Designing an antibody Fv against AlmF

This site on AlmF, the glycine carrier protein of a lipid A modification system in Gammaproteobacteria, sets acidic side chains beside hydrophobic ones on a largely helical surface. A binder must cover the greasy groups while leaving the carboxylates either water or polar partners.

Target sequence: MKQAIENILIERLQTSIEGISSILTNKFFDEFDSFSFIDIVAKVESQFSAQINLFDMPLTMESSVNEVIDWLVSEVGE

Starting design: VH: QVQLQESGPGLVKPSETLSLTCTVSGYSITSSYEWNWIRQPFGKGLEWMGYITSKGRTKFNPSLKNRVTISRDTSKNQFSLKLSSVTAADTAVYYCARFTPLPGLAYWGQGTTVTVSS VL: DIQMTQSPSSLSASVGDRVTITCRASQDIYKYLNWYQQKPGKAPKLLIYYASSLESGVPSRFSGSGSGTDYTFTISSLQPEDIATYFCQQYFSIPVTFGGGTKLEIK

In silico complex, binder last:
């Protein structure tokens, strides 16, 4: 599940597993724009048949890449 | 309060370059978000032209490719539009606007009319 | 590109009427759709975002619904100040695209 979400980010940035690992502590919105965020959320919703609640998201403009990934994992549930 | 204000010449000759500036107050264009140009020909629909991000990356509408440049002056908190090789079809009201993931395009400038005429 | 088909293009209604405007997207936009009000000579004003969420300060007579490709905007009881053109707008992907607009008039 987490790896599948990381793969979506890898594709969006046209990078590698190592490339994503190197930016996990960076601010998400330094690496991705708002349209990339929206696209990632929609792809996660589609791939996992989930409904993500954007209104309750605990994210800010300071959130790290890893924090966004962890939030997406929590939204798709286990 | 975030405010956006368009400025620039209201008249541009055909084949020349249209140049507009958006001055932003109440928020730094380098902090976050996407800073957009949108236009509206009279009596017609809105057309998204492109944006510049808080980090200086740009995206443009493919229908306008090769004609659109968006740049910024971070010391003045401004971002600017250049549209090359204009024709009468480029006569429109031009808006600048801020995009966020939620709620999208909520903050717009008042708009500035640009007429392309000899 | 995602095309937005908005209907009707114009509408005439009486004060107090329920008004409904629709937008259809050429593909799924996952509720990334906004509704705007535009009065003559003014910039668009955001009313509804994410298909159904009311923007701060917008009267509760305005509402939105829909998912997938089909979206609806409703004014529950038309007021004289609601004379305007209304647009939908998808923001799922670039290029951002707008519906053709609905010009709303009072009988």
């Amino acid at each position: 599940m987490k790896q599948a979400i990381e793969n979506i980010l890898i594709e969006r940035l046209q990078t590698s597993i190592e490339g994503i690992s190197s930016i996990l502590t960076n601010k998400f919105f330094d690496e991705f724009d708002s349209f990339s965020f929206i696209d990632i959320v929609a792809k996660v919703e589609s791939q996992f048949s989930a409904q993500i609640n954007l209104f309750d998201m605990p994210l800010t403009m300071e959130s790290s890449v890893n924090e966004v990934i962890d939030w997406l994992v929590s939204e798709v549930g286990e | 309060q975030v405010q956006l204000q368009e400025s620039g010449p209201g008249l541009v000759k055909p084949s020349e370059t249209l140049s507009l500036t958006c001055t932003v107050s109440g928020y730094s264009i380098t902090s976050s978000y996407e800073w957009n140009w949108i236009r509206q020909p009279f009596g017609k629909g809105l057309e998204w032209m492109g944006y510049i991000t808080s980090k200086g990356r740009t995206k443009f509408n493919p229908s306008l490719k090769n004609r659109v440049t968006i740049s910024r002056d971070t010391s003045k908190n401004q971002f600017s539009l250049k549209l090359s090789s204009v024709t009468a079809a480029d006569t429109a009201v031009y808006y600048c606007a801020r995009f966020t993931p939620l709620p999208g395009l909520a903050y717009w400038g008042q708009g500035t009319t640009v007429t392309v005429s000899s | 590109d995602i095309q937005m088909t908005q209907s009707p293009s114009s509408l005439s209604a009486s004060v107090g009427d329920r008004v409904t405007i629709t937008c259809r997207a050429s593909q799924d936009i996952y509720k990334y759709l906004n509704w705007y009000q535009q009065k003559p000579g003014k910039a668009p004003k955001l009313l509804i975002y994410y298909a159904s969420s009311l923007e701060s300060g917008v009267p509760s007579r305005f509402s939105g619904s829909g998912s997938g490709t089909d979206y609806t905007f409703t004014i529950s009881s038309l007021q004289p100040e609601d004379i305007a053109t209304y647009f939908c707008q998808q923001y799922f992907s670039i290029p951002v695209t707008f519906g053709g607009g609905t010009k709303l008039e009072i009988k």

All structures and changes in binding here are computed predictions, unconfirmed by measurement. Numbering is sequential along each chain, without an antibody numbering scheme. Binder residues are marked VH or VL, and unmarked residues are the target's. Each design is built on and compared with the template, the best design so far.

1. Problem: VH P101 rests against target S34, F37 and I38, and VL F92 against A42. Suppose VH P101A and VL F92Y are present. Is the Fv a poorer binder? Solution: Yes, it is predicted to be poorer. Alanine loses S34, while tyrosine keeps A42 and adds a hydrogen bond to D39. That bond may not repay the loss of proline's packing and rigidity.

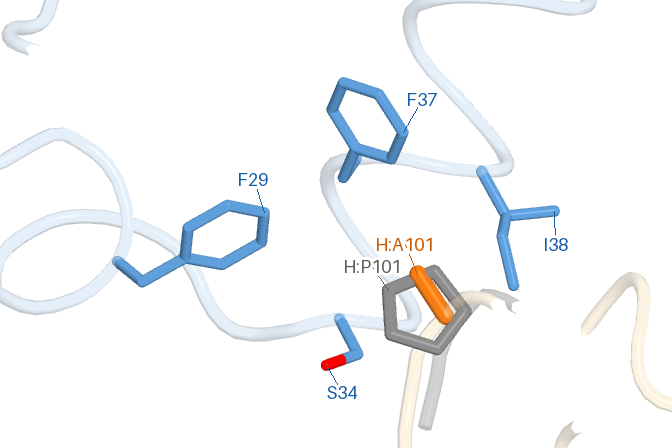
VH P101A is shown with the old side chain gray, the new one orange, and target F29, S34, F37 and I38 blue. In every panel, a dashed line is a polar contact in that particular model; the description keeps to bonds found in a majority of the models.

2. Problem: VH E34 lies near target D33 and hydrogen-bonds to the side chain and backbone of S34, which VH P101 also touches. How does binding shift with VH E34D and VH P101L? Solution: The prediction shifts far downward. No reliable binding arrangement emerges. Aspartate may be too short to reach S34, or leucine may distort CDR-H3.

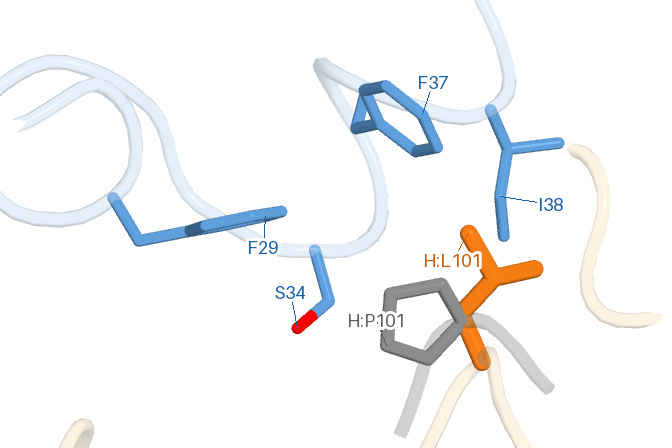
VH P101L is shown with target F29, S34, F37 and I38.

3. Problem: VH Y51 hydrogen-bonds to target D33 and touches F35, while VH F99 covers S34, F35 and I38. Is VH Y51E with VH F99L an improvement? Solution: No, it is a large predicted step backward. The Fv cannot be placed with confidence. Glutamate plausibly repels D33, and both substitutions remove aromatic partners of F35.

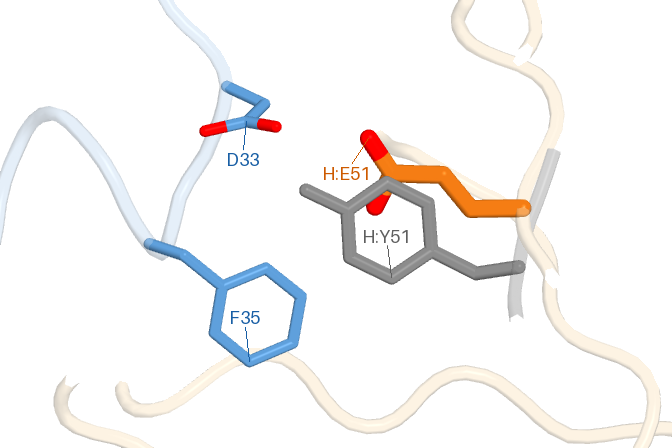
VH Y51E is shown with target D33 and F35.

4. Problem: VH S32 touches target M61, while VL L33 has no lasting target contact. Give a verdict on VH S32G with VL L33F: tighter, looser or the same? Solution: Tighter, by prediction, and this becomes the template. Glycine only grazes M61, and phenylalanine makes no stable contact. The contacts do not explain the gain, which might come from altered loop shape.

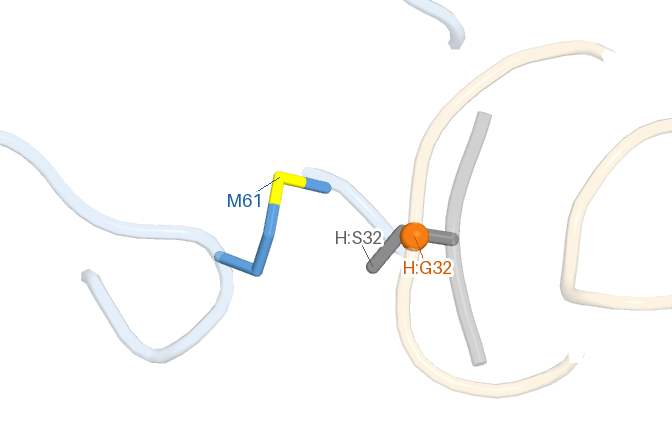
VH S32G is shown with target M61.

5. Problem: VH Y33 lies against target M61, and VH Y51 engages D33 and F35. Do VH Y33V and VH Y51K weaken the interaction? Solution: Yes, the modelled interaction weakens greatly. The complex is too uncertain to assign contacts. Although lysine complements the charge of D33, its flexible chain may be a poor replacement for a hydroxyl held on a ring, and valine may miss M61.

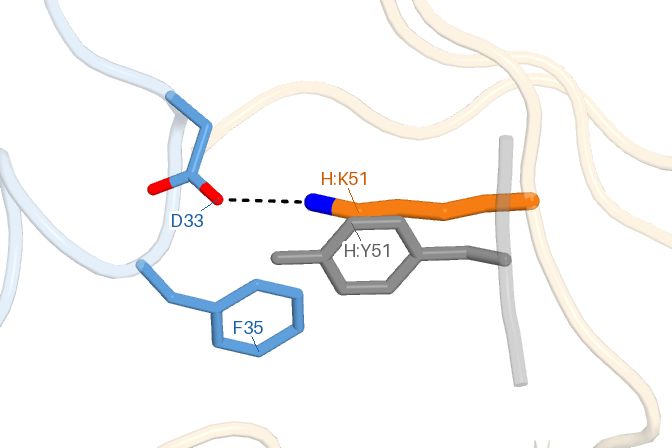
VH Y51K is shown with target D33 and F35.

6. Problem: VH L102 meets target L54 and F55, and VL Y32 spans I38 and L54. Suppose VH L102F and VL Y32N are present. Is the Fv a poorer binder? Solution: Yes, poorer binding is expected. Phenylalanine keeps leucine's partners, but asparagine reaches only I38, and VL Y50 loses F55. Thinner cover of this hydrophobic patch is a likely cause.

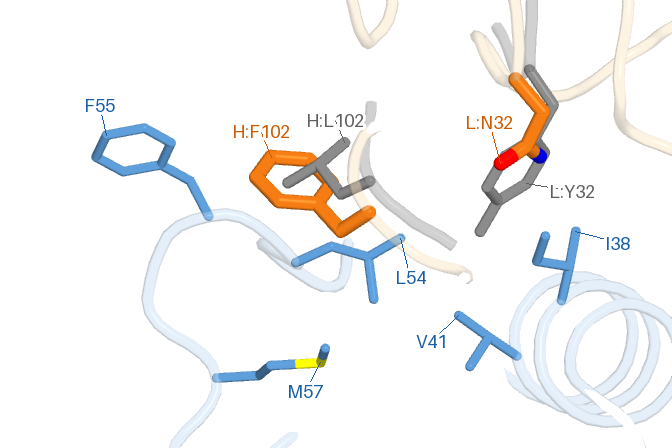
VH L102F and VL Y32N are shown with target I38, L54 and F55.

7. Problem: VH Y51 contacts target D33 and F35, and the framework residue VL Y49 contacts F55. How does binding shift with VH Y51M and VL Y49R? Solution: Computed binding shifts sharply downward. Methionine retains F35 and arginine retains F55, but the hydrogen bond to D33 disappears. That loss, or a new charge beside a hydrophobic patch, could be responsible.

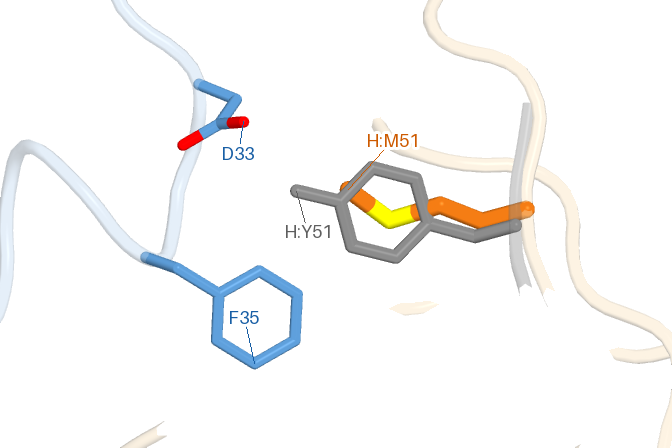
VH Y51M is shown with target D33 and F35.

8. Problem: VH K55 leans on target D30, and VL I94 on F35. Is VH K55A with VL I94P an improvement? Solution: Yes, a predicted improvement, and both join the template. Alanine scarcely reaches D30, while proline stays against F35. Proline may stiffen CDR-L3 while preserving a nonpolar contact, although neither substitution is tested alone.

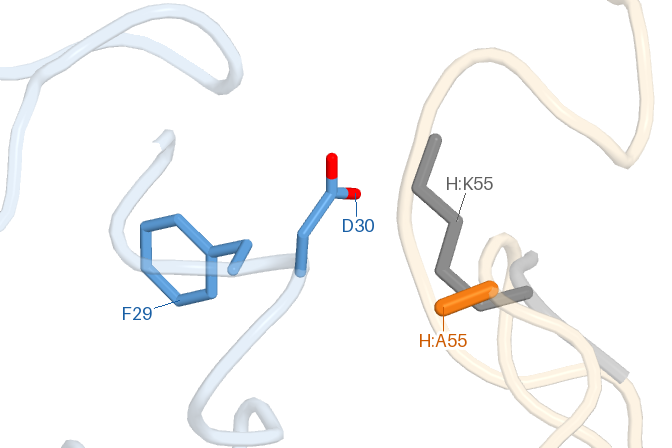
VH K55A is shown with target F29 and D30.

9. Problem: VH E34 hydrogen-bonds to target S34 near the like-charged D33, and VL F92 now touches I38 and A42. What is the verdict on VH E34H with VL F92N: tighter, looser or the same? Solution: Much looser, by prediction. No trustworthy complex results. Any relief of repulsion seems outweighed by giving up glutamate's hydrogen-bonding geometry, phenylalanine's nonpolar surface, or both.

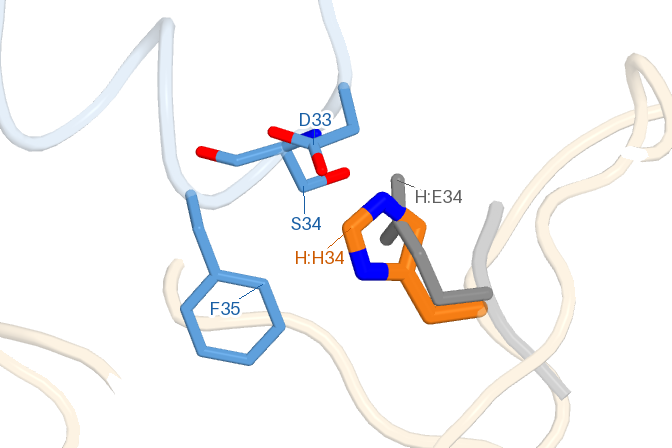
VH E34H is laid onto the earlier design's pose, with target D33, S34 and F35.

10. Problem: VH L102 sits against target L54 and F55, and VL Y91 against I38. Do VH L102R and VL Y91P weaken the interaction? Solution: Yes, predicted binding weakens severely. Arginine keeps both partners and hydrogen-bonds to their backbone, but proline only skims F35 and I38, and VL Y50 loses L54 and F55. The new bonds apparently cannot replace the aromatic packing.

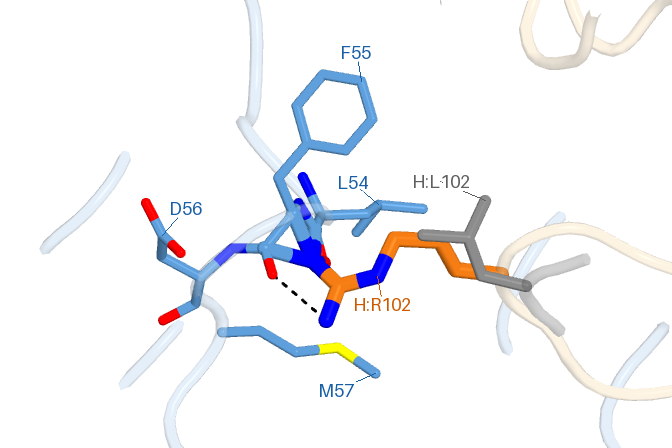
VH L102R is shown with target L54, F55, D56 and M57.

11. Problem: VH F99 covers target S34, F35 and I38, while VL Y32 meets I38 and L54. Suppose VH F99Y and VL Y32D are present. Is the Fv a poorer binder? Solution: Yes, far poorer in the model. Tyrosine keeps only S34, aspartate hardly reaches I38, and VL Y49 loses F55. VH K59 gains F35 and a salt bridge to D33, but the added polar groups probably disrupt the hydrophobic centre.

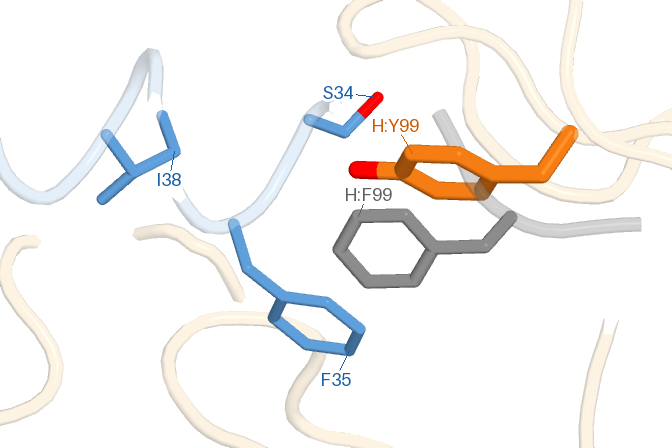
VH F99Y is shown with target S34, F35 and I38.

12. Problem: VL Y32 and VL Y91 both touch target I38, and the former also reaches L54. How does binding shift with VL Y32G and VL Y91V? Solution: The prediction drops steeply. Glycine has no lasting contact, valine brushes F35, and VH F99 loses its partners, despite new contacts elsewhere in VH. The tyrosines may therefore support neighbouring packing as well as their own.

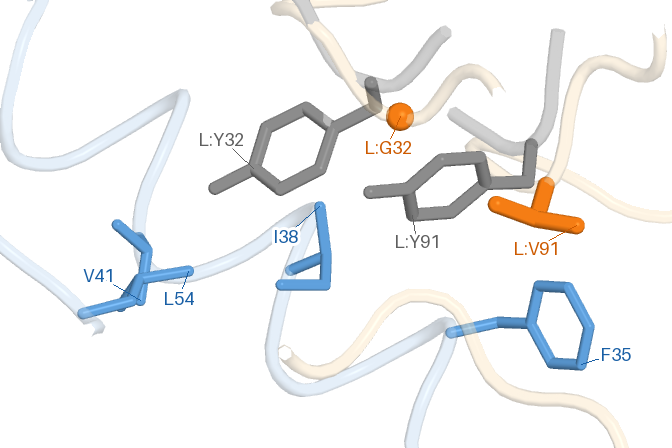
VL Y32G and VL Y91V are shown with target F35, I38, V41 and L54.

13. Problem: VH G32 grazes target M61, and VH Y51 hydrogen-bonds to D33 beside F35. Is VH G32D with VH Y51F an improvement? Solution: No, it is a major computed setback. Aspartate touches M61, but VH Y33 loses it and VL Y50 loses L54. Phenylalanine meets D33 and F35 without the hydrogen bond, while VH K59 forms a salt bridge to D33. The missing hydroxyl and the extra negative charge near an acidic target are both plausible causes.

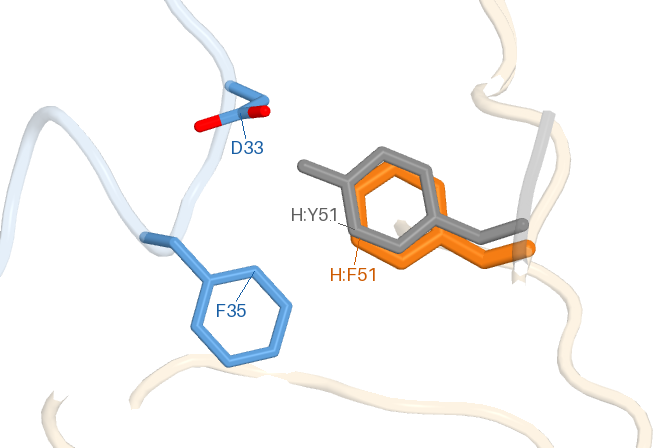
VH Y51F is shown with target D33 and F35.

14. Problem: VL Y32 spans target I38 and L54, and VL P94 rests on F35. Give a verdict on VL Y32F with VL P94F: tighter, looser or the same? Solution: Looser, as modelled. VL F32 keeps both partners, whereas VL F94 has no consistent contact. This points toward the loss of proline, though the tyrosine hydroxyl could also matter.

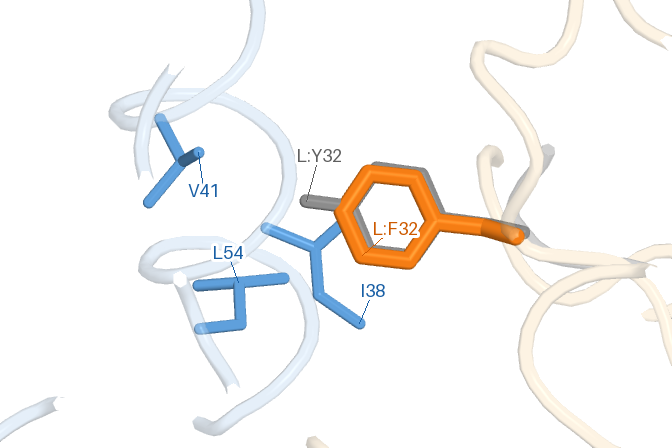
VL Y32F is shown with target I38, V41 and L54.

15. Problem: VH F99 contacts target S34, F35 and I38, and VL Y50 contacts L54 and F55. Do VH F99M and VL Y50L weaken the interaction? Solution: Yes, it is predicted to weaken. Methionine keeps only F35, leucine keeps only L54, and VH L102 loses F55. Hydrophobicity alone seems insufficient where broad rings bridge neighbouring residues.

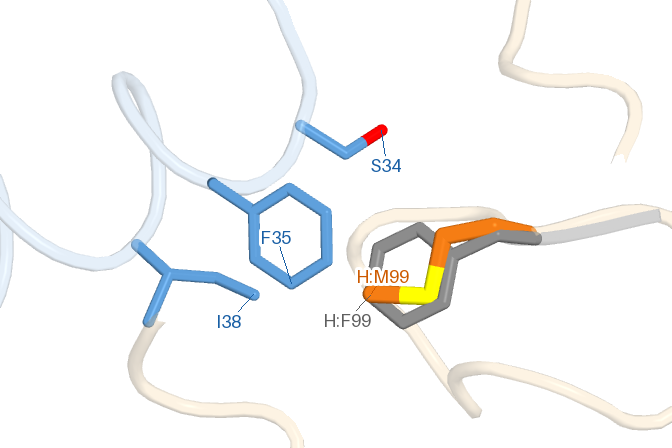
VH F99M is shown with target S34, F35 and I38.

16. Problem: VL Y30 touches target A42, and VH F99 lies across S34, F35 and I38. Suppose VH F99H and VL Y30L are present. Is the Fv a poorer binder? Solution: Yes, a poorer one is predicted. Leucine retains A42, but histidine holds only F35. VL Y50 loses L54, while VH P101 gains F29. The smaller, more polar ring probably suits I38 less well.

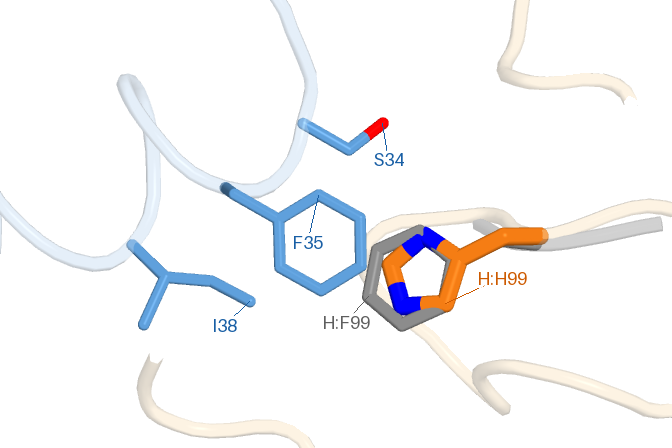
VH F99H is shown with target S34, F35 and I38.

17. Problem: Neither VH K59 in CDR-H2 nor VH P103 in CDR-H3 consistently touches the target in the template. How does binding shift, if at all, with VH K59Y and VH P103E? Solution: Predicted binding shifts upward, and both join the template. Neither new residue makes a stable target contact, so the contacts leave this gain unexplained.

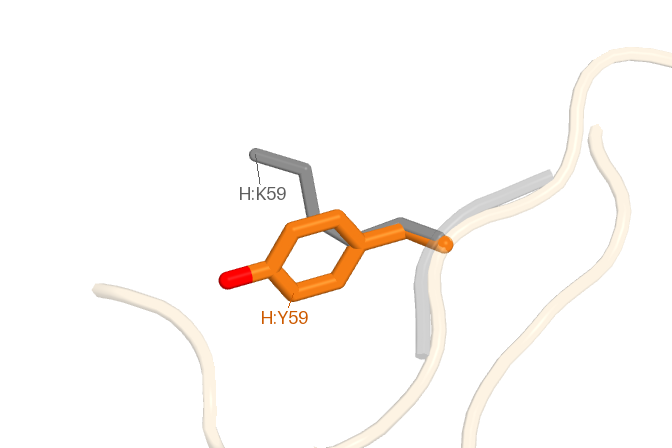
VH K59Y is shown with no target residue close enough to draw.

18. Problem: VH P101 meets target S34, F37 and I38, and VL P94 meets F35. Is VH P101M with VL P94L an improvement? Solution: No, it is a predicted step backward. Methionine keeps F37 but trades S34 and I38 for F29 and M57. Leucine retains F35, and VL Y30 loses A42. Removing the prolines may relax loops that already fit the surface.

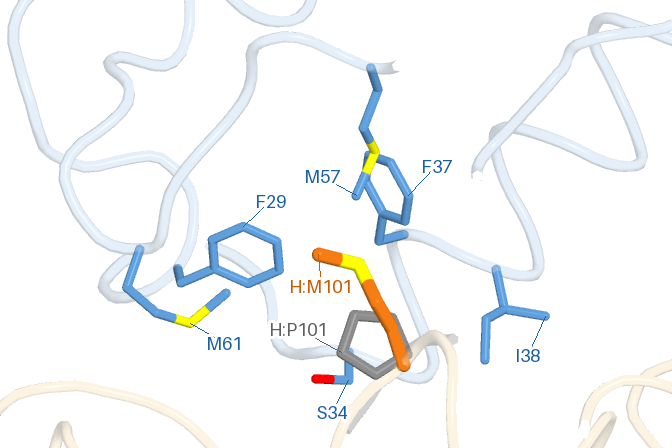
VH P101M is shown with target F29, S34, F37, I38 and M57.

Design 17 is the best overall and is predicted to bind far better than the start, with a confidently modelled interface. It carries VH S32G, VH K55A, VH K59Y, VH P103E, VL L33F and VL I94P.

Final sequence: VH: QVQLQESGPGLVKPSETLSLTCTVSGYSITSGYEWNWIRQPFGKGLEWMGYITSAGRTYFNPSLKNRVTISRDTSKNQFSLKLSSVTAADTAVYYCARFTPLEGLAYWGQGTTVTVSS VL: DIQMTQSPSSLSASVGDRVTITCRASQDIYKYFNWYQQKPGKAPKLLIYYASSLESGVPSRFSGSGSGTDYTFTISSLQPEDIATYFCQQYFSPPVTFGGGTKLEIK

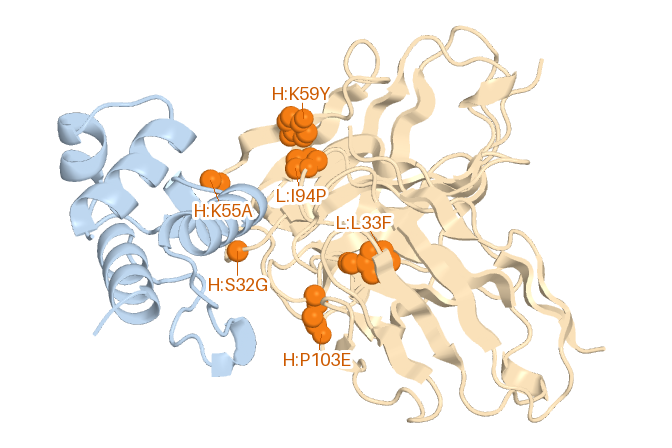
The final complex shows the target pale blue, the binder pale orange, and side chains that differ from the start as orange spheres.

Because substitutions come in pairs, individual preferences remain inferences. The predictions favor nonpolar cover of target F35 and I38, using phenylalanine at VH 99, aromatic rings at VL 32 and VL 91, and prolines at VH 101 and VL 94. Over L54 and F55, they favor VH L102 with VL Y49 and VL Y50. At the polar edge, they favor hydrogen bonds from VH Y51 to D33 and from VH E34 to S34, even with like charges close together.

The predicted gains come from edge or noncontacting positions, together with a proline that preserves contact with F35. The predictions disfavor shrinking the central rings, adding polar groups over the hydrophobic patches, and trading established packing for a new hydrogen bond or salt bridge.